# Fitting a nanobody to a bacterial dUTPase

A lysine stood out on one strand of the target, its long, positively charged side chain lying between a hydrophobic patch and a pair of acidic residues. It belonged to deoxyuridine 5'-triphosphate nucleotidohydrolase (dUTPase) from Actinomycetota, and the binder facing it was a 126-residue nanobody.

Target sequence: MPVDHADIPPHGENPTPAPEESSLRIRRQGPVPLPQRAHPDDAGLDLASAEEVVIPPGGRALVDTGLAVALPAGTVGLVCPRSGLAARHGITVLNGPGIVDAGYRGPVKVALHNTDLSESFALHVGDRIAQLVVVPFLAPRLDEVEDLDETVRAGAGFGSSGGFGAGRASTAADETTEG

Starting nanobody: EVQLVESGGGLVQAGGSLRLFCAASGFTFSSYTMAWLRQAPGKRREWVADISPGGRANYADSVKDRFTISRDNAKNTVSLQMNSLKPEDTAIYFCARINILGLWGGSNEDDAYDYWGQGTQVTVSS

Computed backbone of the complex, before any changes:
């Protein structure tokens, strides 16, 4: 009797989706590059600026990529910073990661923030400004409970990894004297 | 105070043309992406077109190649040239300013526009 609905579903039959079967439908407007992965195993697709813009020190800019996408159902697009842009020039994605819902068909834009307090940052058309990562996501229904189950991690508390916060225990218990 | 005032709406025959205008005041117009949206009777407001500070335009598929958005940063105006109008284009058209964070392609599209005009009616008769 192989049917067992109450115990354990077979886990060894959860197939990995065939990665080459998925596709990302994309529309370009203007002379912008198609997003590419630098290597086939990279998660991120490079997004390029479709605009010439100068971001002043501490400033923000909303930059058009010239692209619209149709994400597969059950997936979300994450607009993430590029590490080289952040490290060398202090440019980040202000709301990173930006969320692209599967039903969104409008232009993909990137909100950039120049964290440098003195230097402007110039963008040119074709400059890579962000990366798009497409991931599956869960959309669980909420199940409100009074208590959460304990885990191995539940009792560890703040600073269990040995950080500099180890001295947060209060030693200033005698504040009864007033000057 | 930020103000956006639309004009140029009216009644036009199918296949005709109209040009809408939006006069903006109370902010540094040349720093913002501006948009046109429309709301047909009984329908949700839909994005029609937007234009960046530098003049890069985007269009909804339903209006692409028929509508042209433009801006004049010296006059603080946004225009929408509408050609080859169809009865389906009948709507109240709104000028809007896109939030400086803008559309980040996500779940908070309702927060993408921080100021709106009162709208101008476009009616396309068959």
């Amino acid at each position: 009797m192989p049917v067992d609905h109450a115990d354990i579903p077979p886990h060894g039959e959860n197939p990995t989706p065939a990665p080459e079967e998925s596709s990302l439908r994309i529309r370009r407007q203007g002379p912008v590059p198609l997003p590419q992965r630098a290597h086939p195993d990279d998660a991120g697709l490079d997004l390029a600026s479709a605009e010439e813009v100068v971001i002043p020190p501490g400033g923000r800019a909303l930059v058009d990529t010239g692209l619209a996408v149709a994400l597969p159902a059950g997936t979300v697009g994450l607009v993430c910073p590029r590490s080289g842009l952040a490290a060398r020039h202090g440019i980040t994605v202000l709301n990173g990661p930006g969320i692209v819902d599967a039903g969104y068909r409008g232009p993909v834009k990137v909100a950039l923030h120049n964290t440098d307090l003195s230097e402007s940052f110039a963008l040119h058309v074709g400059d890579r400004i962000a990366q798009l990562v497409v991931v599956p996501f869960l959309a669980p229904r909420l199940d409100e409970v009074e208590d959460l189950d304990e885990t191995v991690r539940a009792g560890a508390g703040f600073g269990s990894s040995g950080g500099f916060g180890a001295g947060r225990a209060s030693t200033a218990a005698d504040e009864t004297t007033e000057g | 105070e930020v103000q956006l005032v639309e004009s140029g709406g009216g009644l036009v025959q199918a296949g005709g043309s109209l040009r809408l205008f939006c006069a903006a005041s109370g902010f540094t117009f040349s720093s913002y992406t501006m948009a046109w949206l429309r709301q047909a009777p009984g329908k949700r407001r839909e994005w029609v077109a937007d234009i960046s500070p530098g003049g890069r335009a985007n269009y909804a598929d339903s209006v692409k190649d028929r509508f042209t958005i433009s801006r004049d940063n010296a006059k603080n105006t946004v225009s929408l040239q509408m050609n080859s109008l169809k009865p389906e284009d009948t709507a109240i058209y709104f000028c809007a300013r896109i939030n400086i964070l803008g559309l980040w392609g996500g779940s908070n599209e309702d927060d993408a526009y921080d100021y709106w005009g009162q709208g101008t009616q476009v009616t396309v008769s068959s």

All structures and binding changes here were computed predictions, not measurements. Residues are numbered sequentially along each chain, without an antibody numbering scheme.

At the start, the binder's D50, in the CDR2 loop, formed a salt bridge with that lysine, K109. Binder S52 and N58 hydrogen-bonded to the target's acidic pair, E51 and D64 respectively, while CDR3 reached target L94 and D101. Each mutant was built on and compared with the incumbent, the best design so far.

## 1. I98R, L103I and G106I

The binder with I98R, L103I and G106I was a weaker predicted hit than the starting design, which remained the incumbent. None of the original CDR3 residues had done more than graze the target, and the mutant could not be placed reliably. A new charge or the loss of glycine's flexibility may have disturbed the loop, but the contacts offered no explanation.

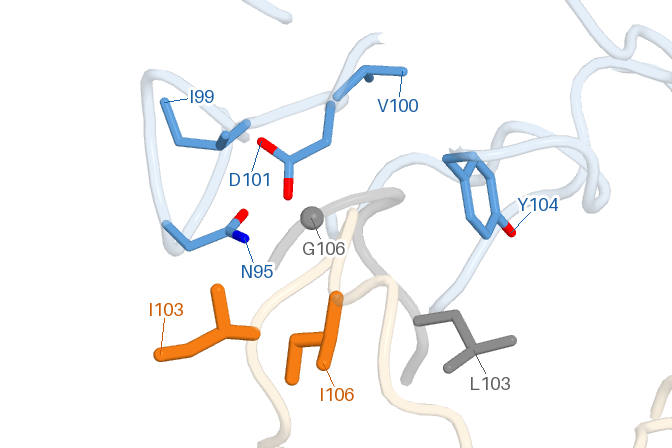
L103I and G106I laid onto the earlier pose, with old side chains gray, new ones orange, and target N95, I99, V100, D101 and Y104 blue. In every panel, a dashed line is a polar contact in that particular model; some don't hold up in repeat predictions, and the text doesn't count them.

## 2. R56F, I100M and W104Y

Judged against the incumbent, R56F, I100M and W104Y conferred greatly improved predicted binding, and all three were carried forward.

In CDR3, W104 had only brushed the target. The tyrosine settled against target V79, G98, I99, V100 and K109, hydrogen-bonded to the backbone of K109, and paired backbone to backbone with D101. Its smaller ring and polar tip seemed suited to a greasy surface with exposed backbone.

In CDR2, F56 gave up arginine's salt bridge to target D64 and hydrogen bond to Q29, but extended the packing on A50, E51 and D64 to Q29 and G66. Binder M100 also rested more firmly on target L62. The gain could not be assigned to any one mutation.

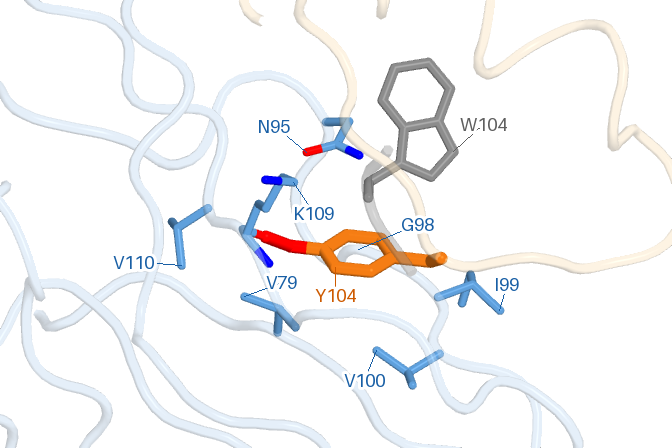
W104Y among target V79, G98, I99, V100 and K109.

## 3. A57T, M100F and Y104L

In the A57T, M100F and Y104L mutant, the binder's modelled hold was essentially unchanged, so the incumbent stayed. Leucine lost the tyrosine's hydrogen bonds and most of its packing, and binder positions 57 and 106 lost backbone bonds to target Q29 and D101. However, F100 spread across target R60, A61, L62 and L94, which may have offset those losses.

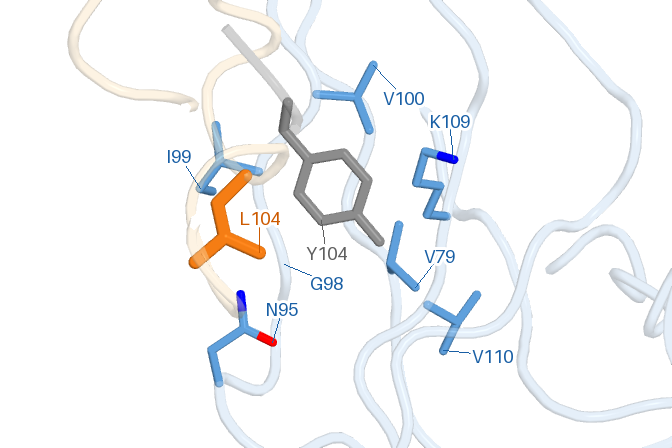
Y104L beside target V79, N95, I99, V100 and K109.

## 4. F56R, L103A and Y104F

With F56R, L103A and Y104F, the binder was a weaker predicted hit than the incumbent. R56 recovered its original polar contacts, while A103 lost leucine's packing on target K109. F104 lay against target L62, K109 and the target's own Y104, without either of the tyrosine's hydrogen bonds. The hydroxyl may have helped seat the ring, though this mutant did not isolate it.

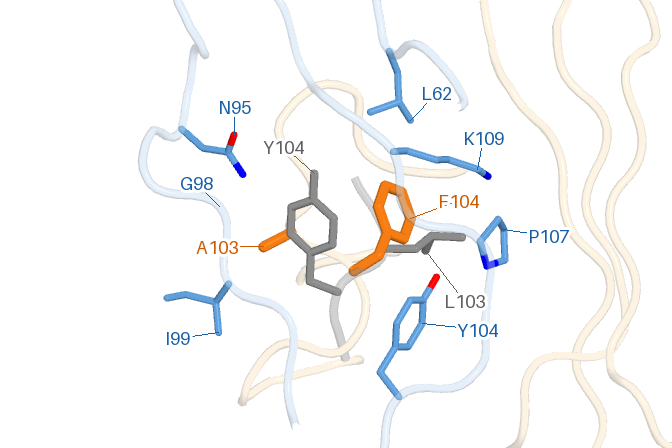
Y104F and L103A with target L62, N95, I99, Y104 and K109.

## 5. T33D, F56R and Y104F

Relative to the incumbent, T33D, F56R and Y104F diminished computed binding. D33, in CDR1, gained a salt bridge to target K109, and R56 restored one to target D64. But F104 kept only its packing on K109, and binder A57 and G106 lost backbone hydrogen bonds. The extra charge pairs apparently could not cover the losses.

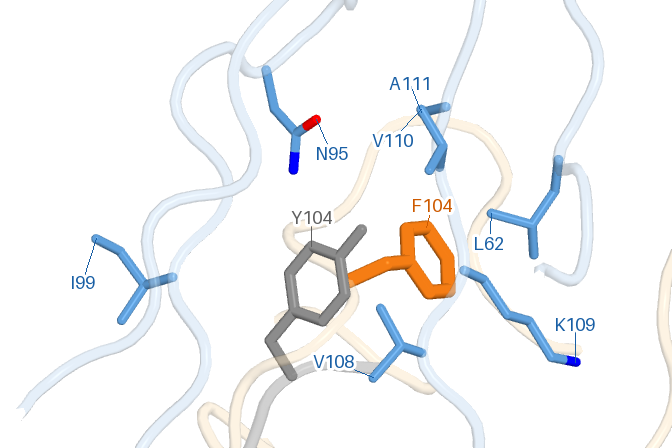
Y104F near target L62, I99, V108 and K109.

## 6. S52D, G105R and G106D

In the S52D, G105R and G106D mutant, the predicted hold was far weaker, and no dependable pose emerged. Binder S52 had hydrogen-bonded to target E51, and G106 to target D101. Both new aspartates therefore risked facing another negative charge, making repulsion a plausible cause.

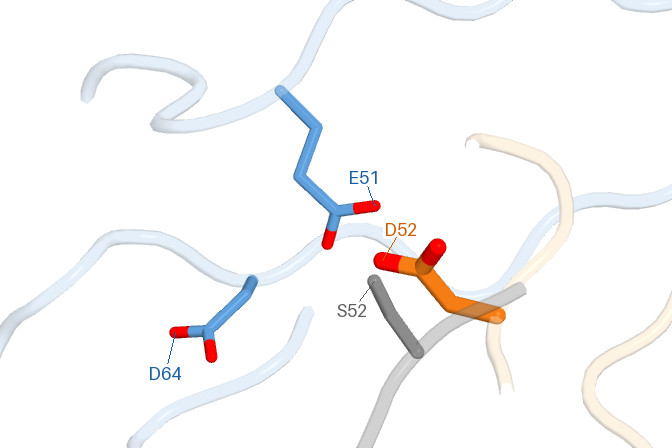
S52D beside target E51 and D64.

## 7. N58K, L103M and Y104L

The binder carrying N58K, L103M and Y104L was a far weaker predicted hit, with no trustworthy placement. N58 had hydrogen-bonded to target D64 and leaned on P107, a fit the longer lysine might not reproduce despite its attractive charge. Y104L had been tolerated in mutant 3, so the accompanying mutations probably mattered.

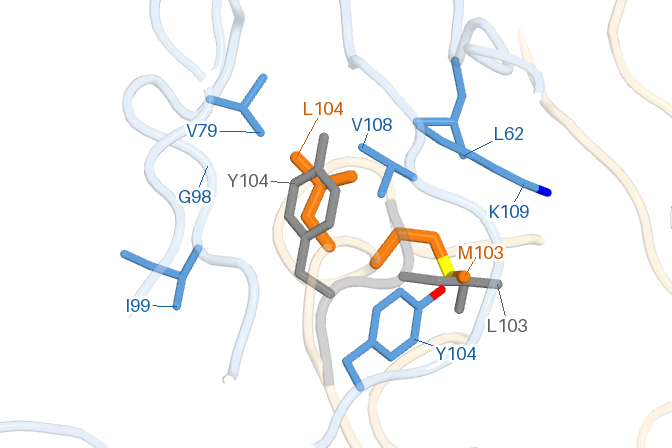
Y104L and L103M with target L62, V79, I99, Y104 and K109.

## 8. P53R

Judged against the incumbent, P53R improved predicted binding and was kept. The CDR2 proline had made no lasting target contact, whereas arginine hydrogen-bonded to the backbone of target R60. A long hydrogen-bond donor can reach a backbone carbonyl even on a positively charged residue. Binder Y104 also gained packing on target Y104, so some benefit may have been indirect.

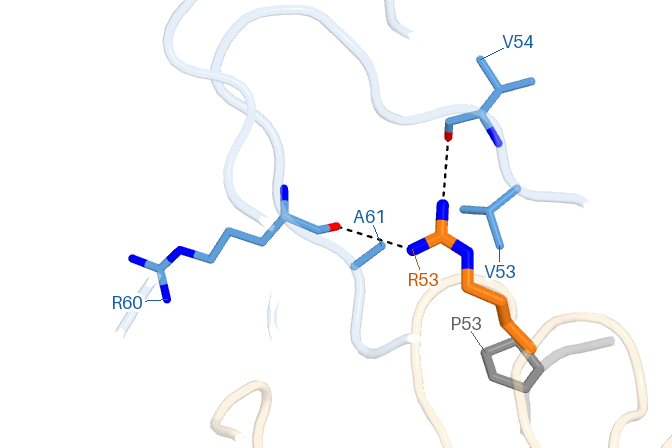
P53R near target V53, V54, R60 and A61.

## 9. R53P, F56R and I98T

With R53P, F56R and I98T, the binder's computed hold was much weaker and its position uncertain. The two reversions removed the arginine that reached target R60 and the ring that covered Q29, A50, D64 and G66. Binder I98 had only skimmed target L62, though it may have supported CDR3 from within.

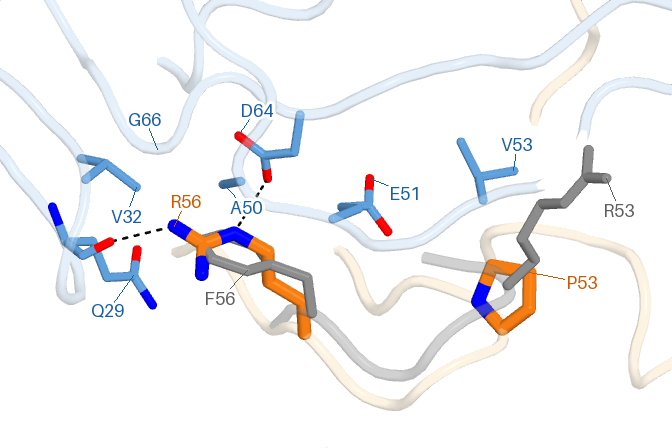
F56R and R53P with target Q29, A50, E51, D64 and G66.

## 10. T33V, L103Q and Y104E

The binder with T33V, L103Q and Y104E was a much weaker predicted hit and found no convincing pose. T33 and L103 had been marginal contacts, while Y104 was extensively packed. Glutamate was the likeliest culprit, since burying a charge among the target's valines and isoleucine would be costly.

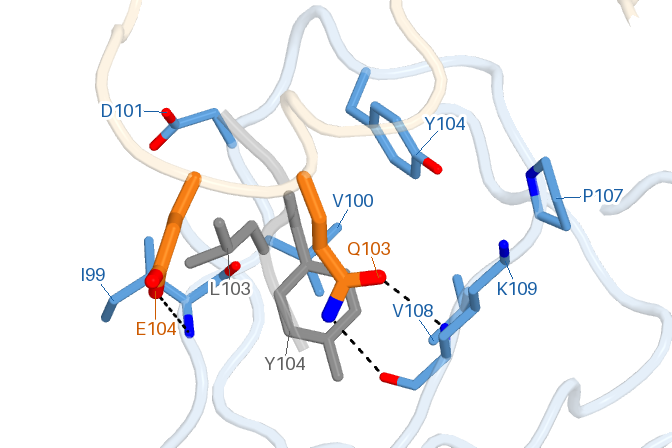
Y104E and L103Q near target I99, V100, D101, V108 and K109.

## 11. S52E

Against the incumbent, S52E alone sharply diminished predicted binding, leaving no reliable pose. Serine had offered target E51 a small, neutral hydrogen-bond partner. Glutamate brought bulk and negative charge toward E51 and nearby D64, consistent with the repulsion suspected for S52D.

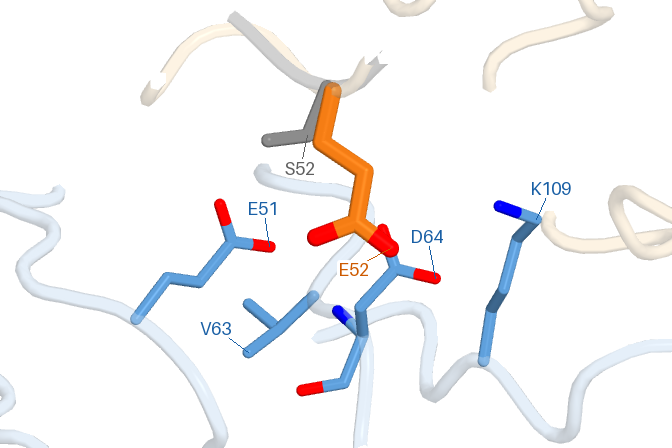
S52E laid onto the earlier pose, beside target E51, V63, D64 and K109.

## 12. R53P, L103V and Y104W

In the R53P, L103V and Y104W mutant, the modelled hold was far weaker. Proline lost the bond to target R60. Tryptophan lay against target N95 and K109, without tyrosine's hydrogen bonds or broad hydrophobic contact, suggesting that the larger ring fitted poorly. A new backbone bond from binder V103 to target Y104 did not appear to compensate.

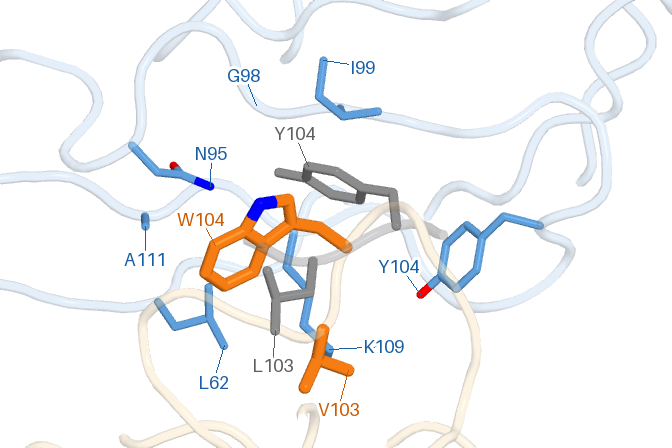
Y104W and L103V with target N95, G98, I99, Y104 and K109.

## 13. N99S, G105R and G106A

The binder with N99S, G105R and G106A was a stronger predicted hit and became the incumbent. Both CDR3 glycines had been making only glancing contact. Now R105 formed a salt bridge with target D101 and A106 rested on target G103, while S99 merely brushed L62, as asparagine had.

The new charge pair was an appealing explanation, but it was not tested alone. G105R had also appeared in mutant 6, which strengthened the suspicion that the aspartates were the problem there.

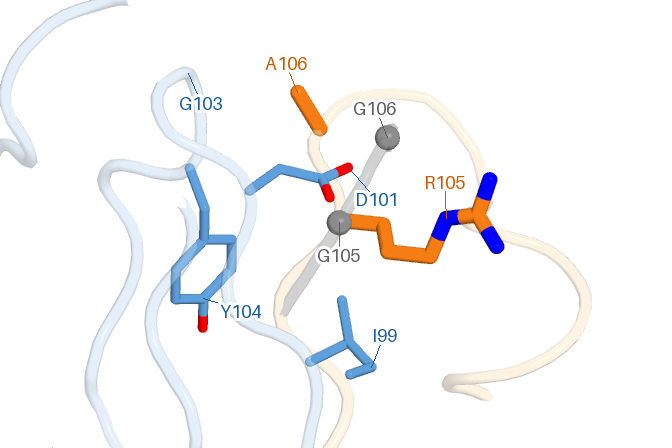
G105R and G106A beside target I99, D101, G103 and Y104.

## 14. S52N, F56R and Y104L

Compared with the incumbent, S52N, F56R and Y104L greatly diminished computed binding. N52 preserved the hydrogen bond to target E51, and R56 traded packing for polar contacts with Q29 and D64. L104 left the hydrophobic patch for target N95, while binder M100, L101 and G102 all lost contacts. The disruption seemed to spread along CDR3.

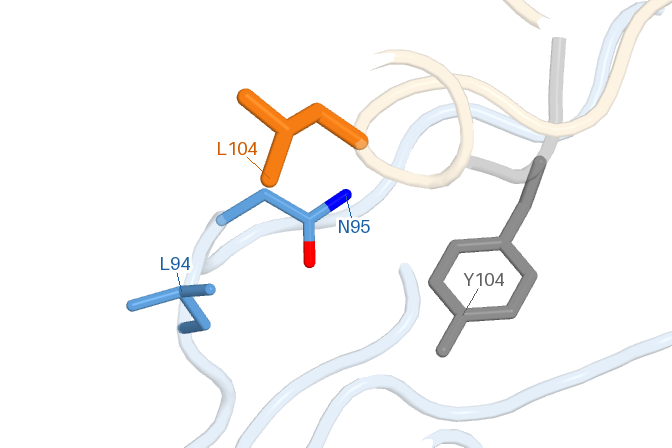
Y104L near target L94 and N95, with the old binder laid onto the new pose.

## 15. T33V, F56W and A106L

In the T33V, F56W and A106L mutant, the predicted hold was far weaker. Yet V33 gained packing on target L62, W56 reached G30 and P31 and hydrogen-bonded to D64, and L106 engaged D101. Only the backbone bond from binder G102 to target N95 disappeared. The contacts did not explain so large a drop.

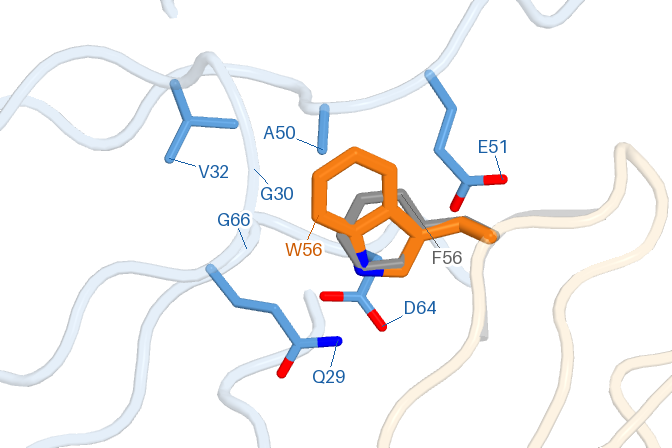
F56W against target Q29, G30, A50, E51, D64 and G66.

## 16. D50G

The binder with D50G was a far weaker predicted hit and could not be placed with confidence. Glycine removed the salt bridge to target K109, along with a like-charge approach to target D64. The bridge probably outweighed that repulsion, although glycine may also have loosened the base of CDR2.

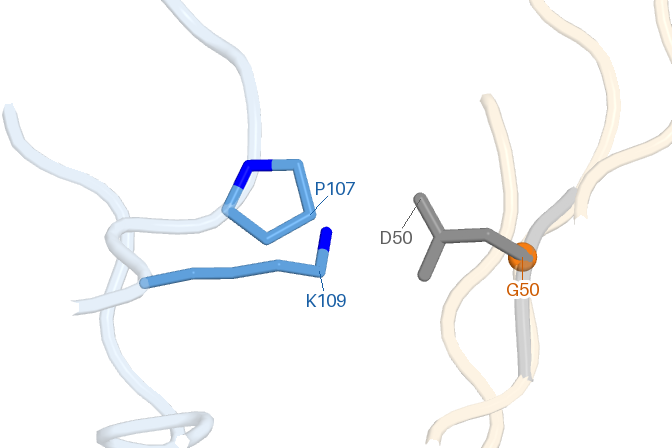
D50G laid onto the earlier pose, beside target P107 and K109.

## The final design

Mutant 13 was the best overall, with a confidently modelled interface and far better predicted binding than the start. It carried P53R, R56F, N99S, I100M, W104Y, G105R and G106A.

Final nanobody: EVQLVESGGGLVQAGGSLRLFCAASGFTFSSYTMAWLRQAPGKRREWVADISRGGFANYADSVKDRFTISRDNAKNTVSLQMNSLKPEDTAIYFCARISMLGLYRASNEDDAYDYWGQGTQVTVSS

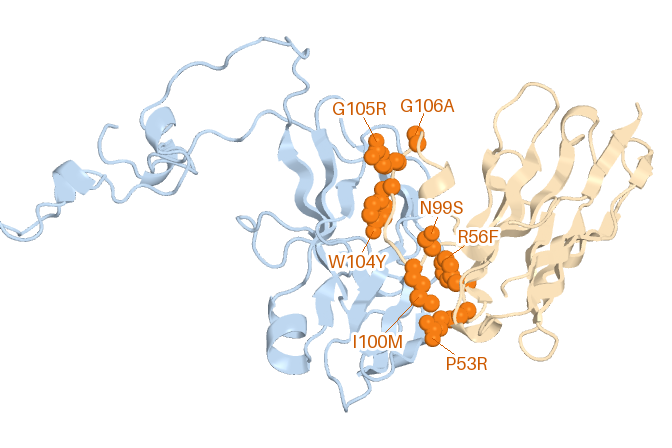
The final complex, with the target pale blue, the binder pale orange, and side chains that differ from the start as orange spheres.

## What this target wants from a binder

In CDR3, the predictions favored tyrosine at 104, packed into the target's patch around V79, I99 and V100 and hydrogen-bonded to its backbone. Around it, they favored hydrophobic side chains at 100 and 101, arginine at 105 facing target D101, and a small alanine at 106.

In CDR2, they favored aspartate at 50 for target K109, neutral hydrogen-bond partners at 52 and 58 for E51 and D64, and phenylalanine at 56 for the surface around A50 and G66. Arginine at 53 helped on its own, although its bond to target R60 was not a steady feature of the final interface. Framework W47 and D61, never mutated, added packing on target P107 and a salt bridge to R27.

The clearest things to avoid, each shown by a single mutation, were glutamate at 52 and glycine in place of D50. No mutant that replaced the binder's Y104 or F56 improved predicted binding either, although all carried other changes. Extra salt bridges and bigger side chains were no guarantee: the predictions favored residues matched to their surroundings in size as well as chemistry.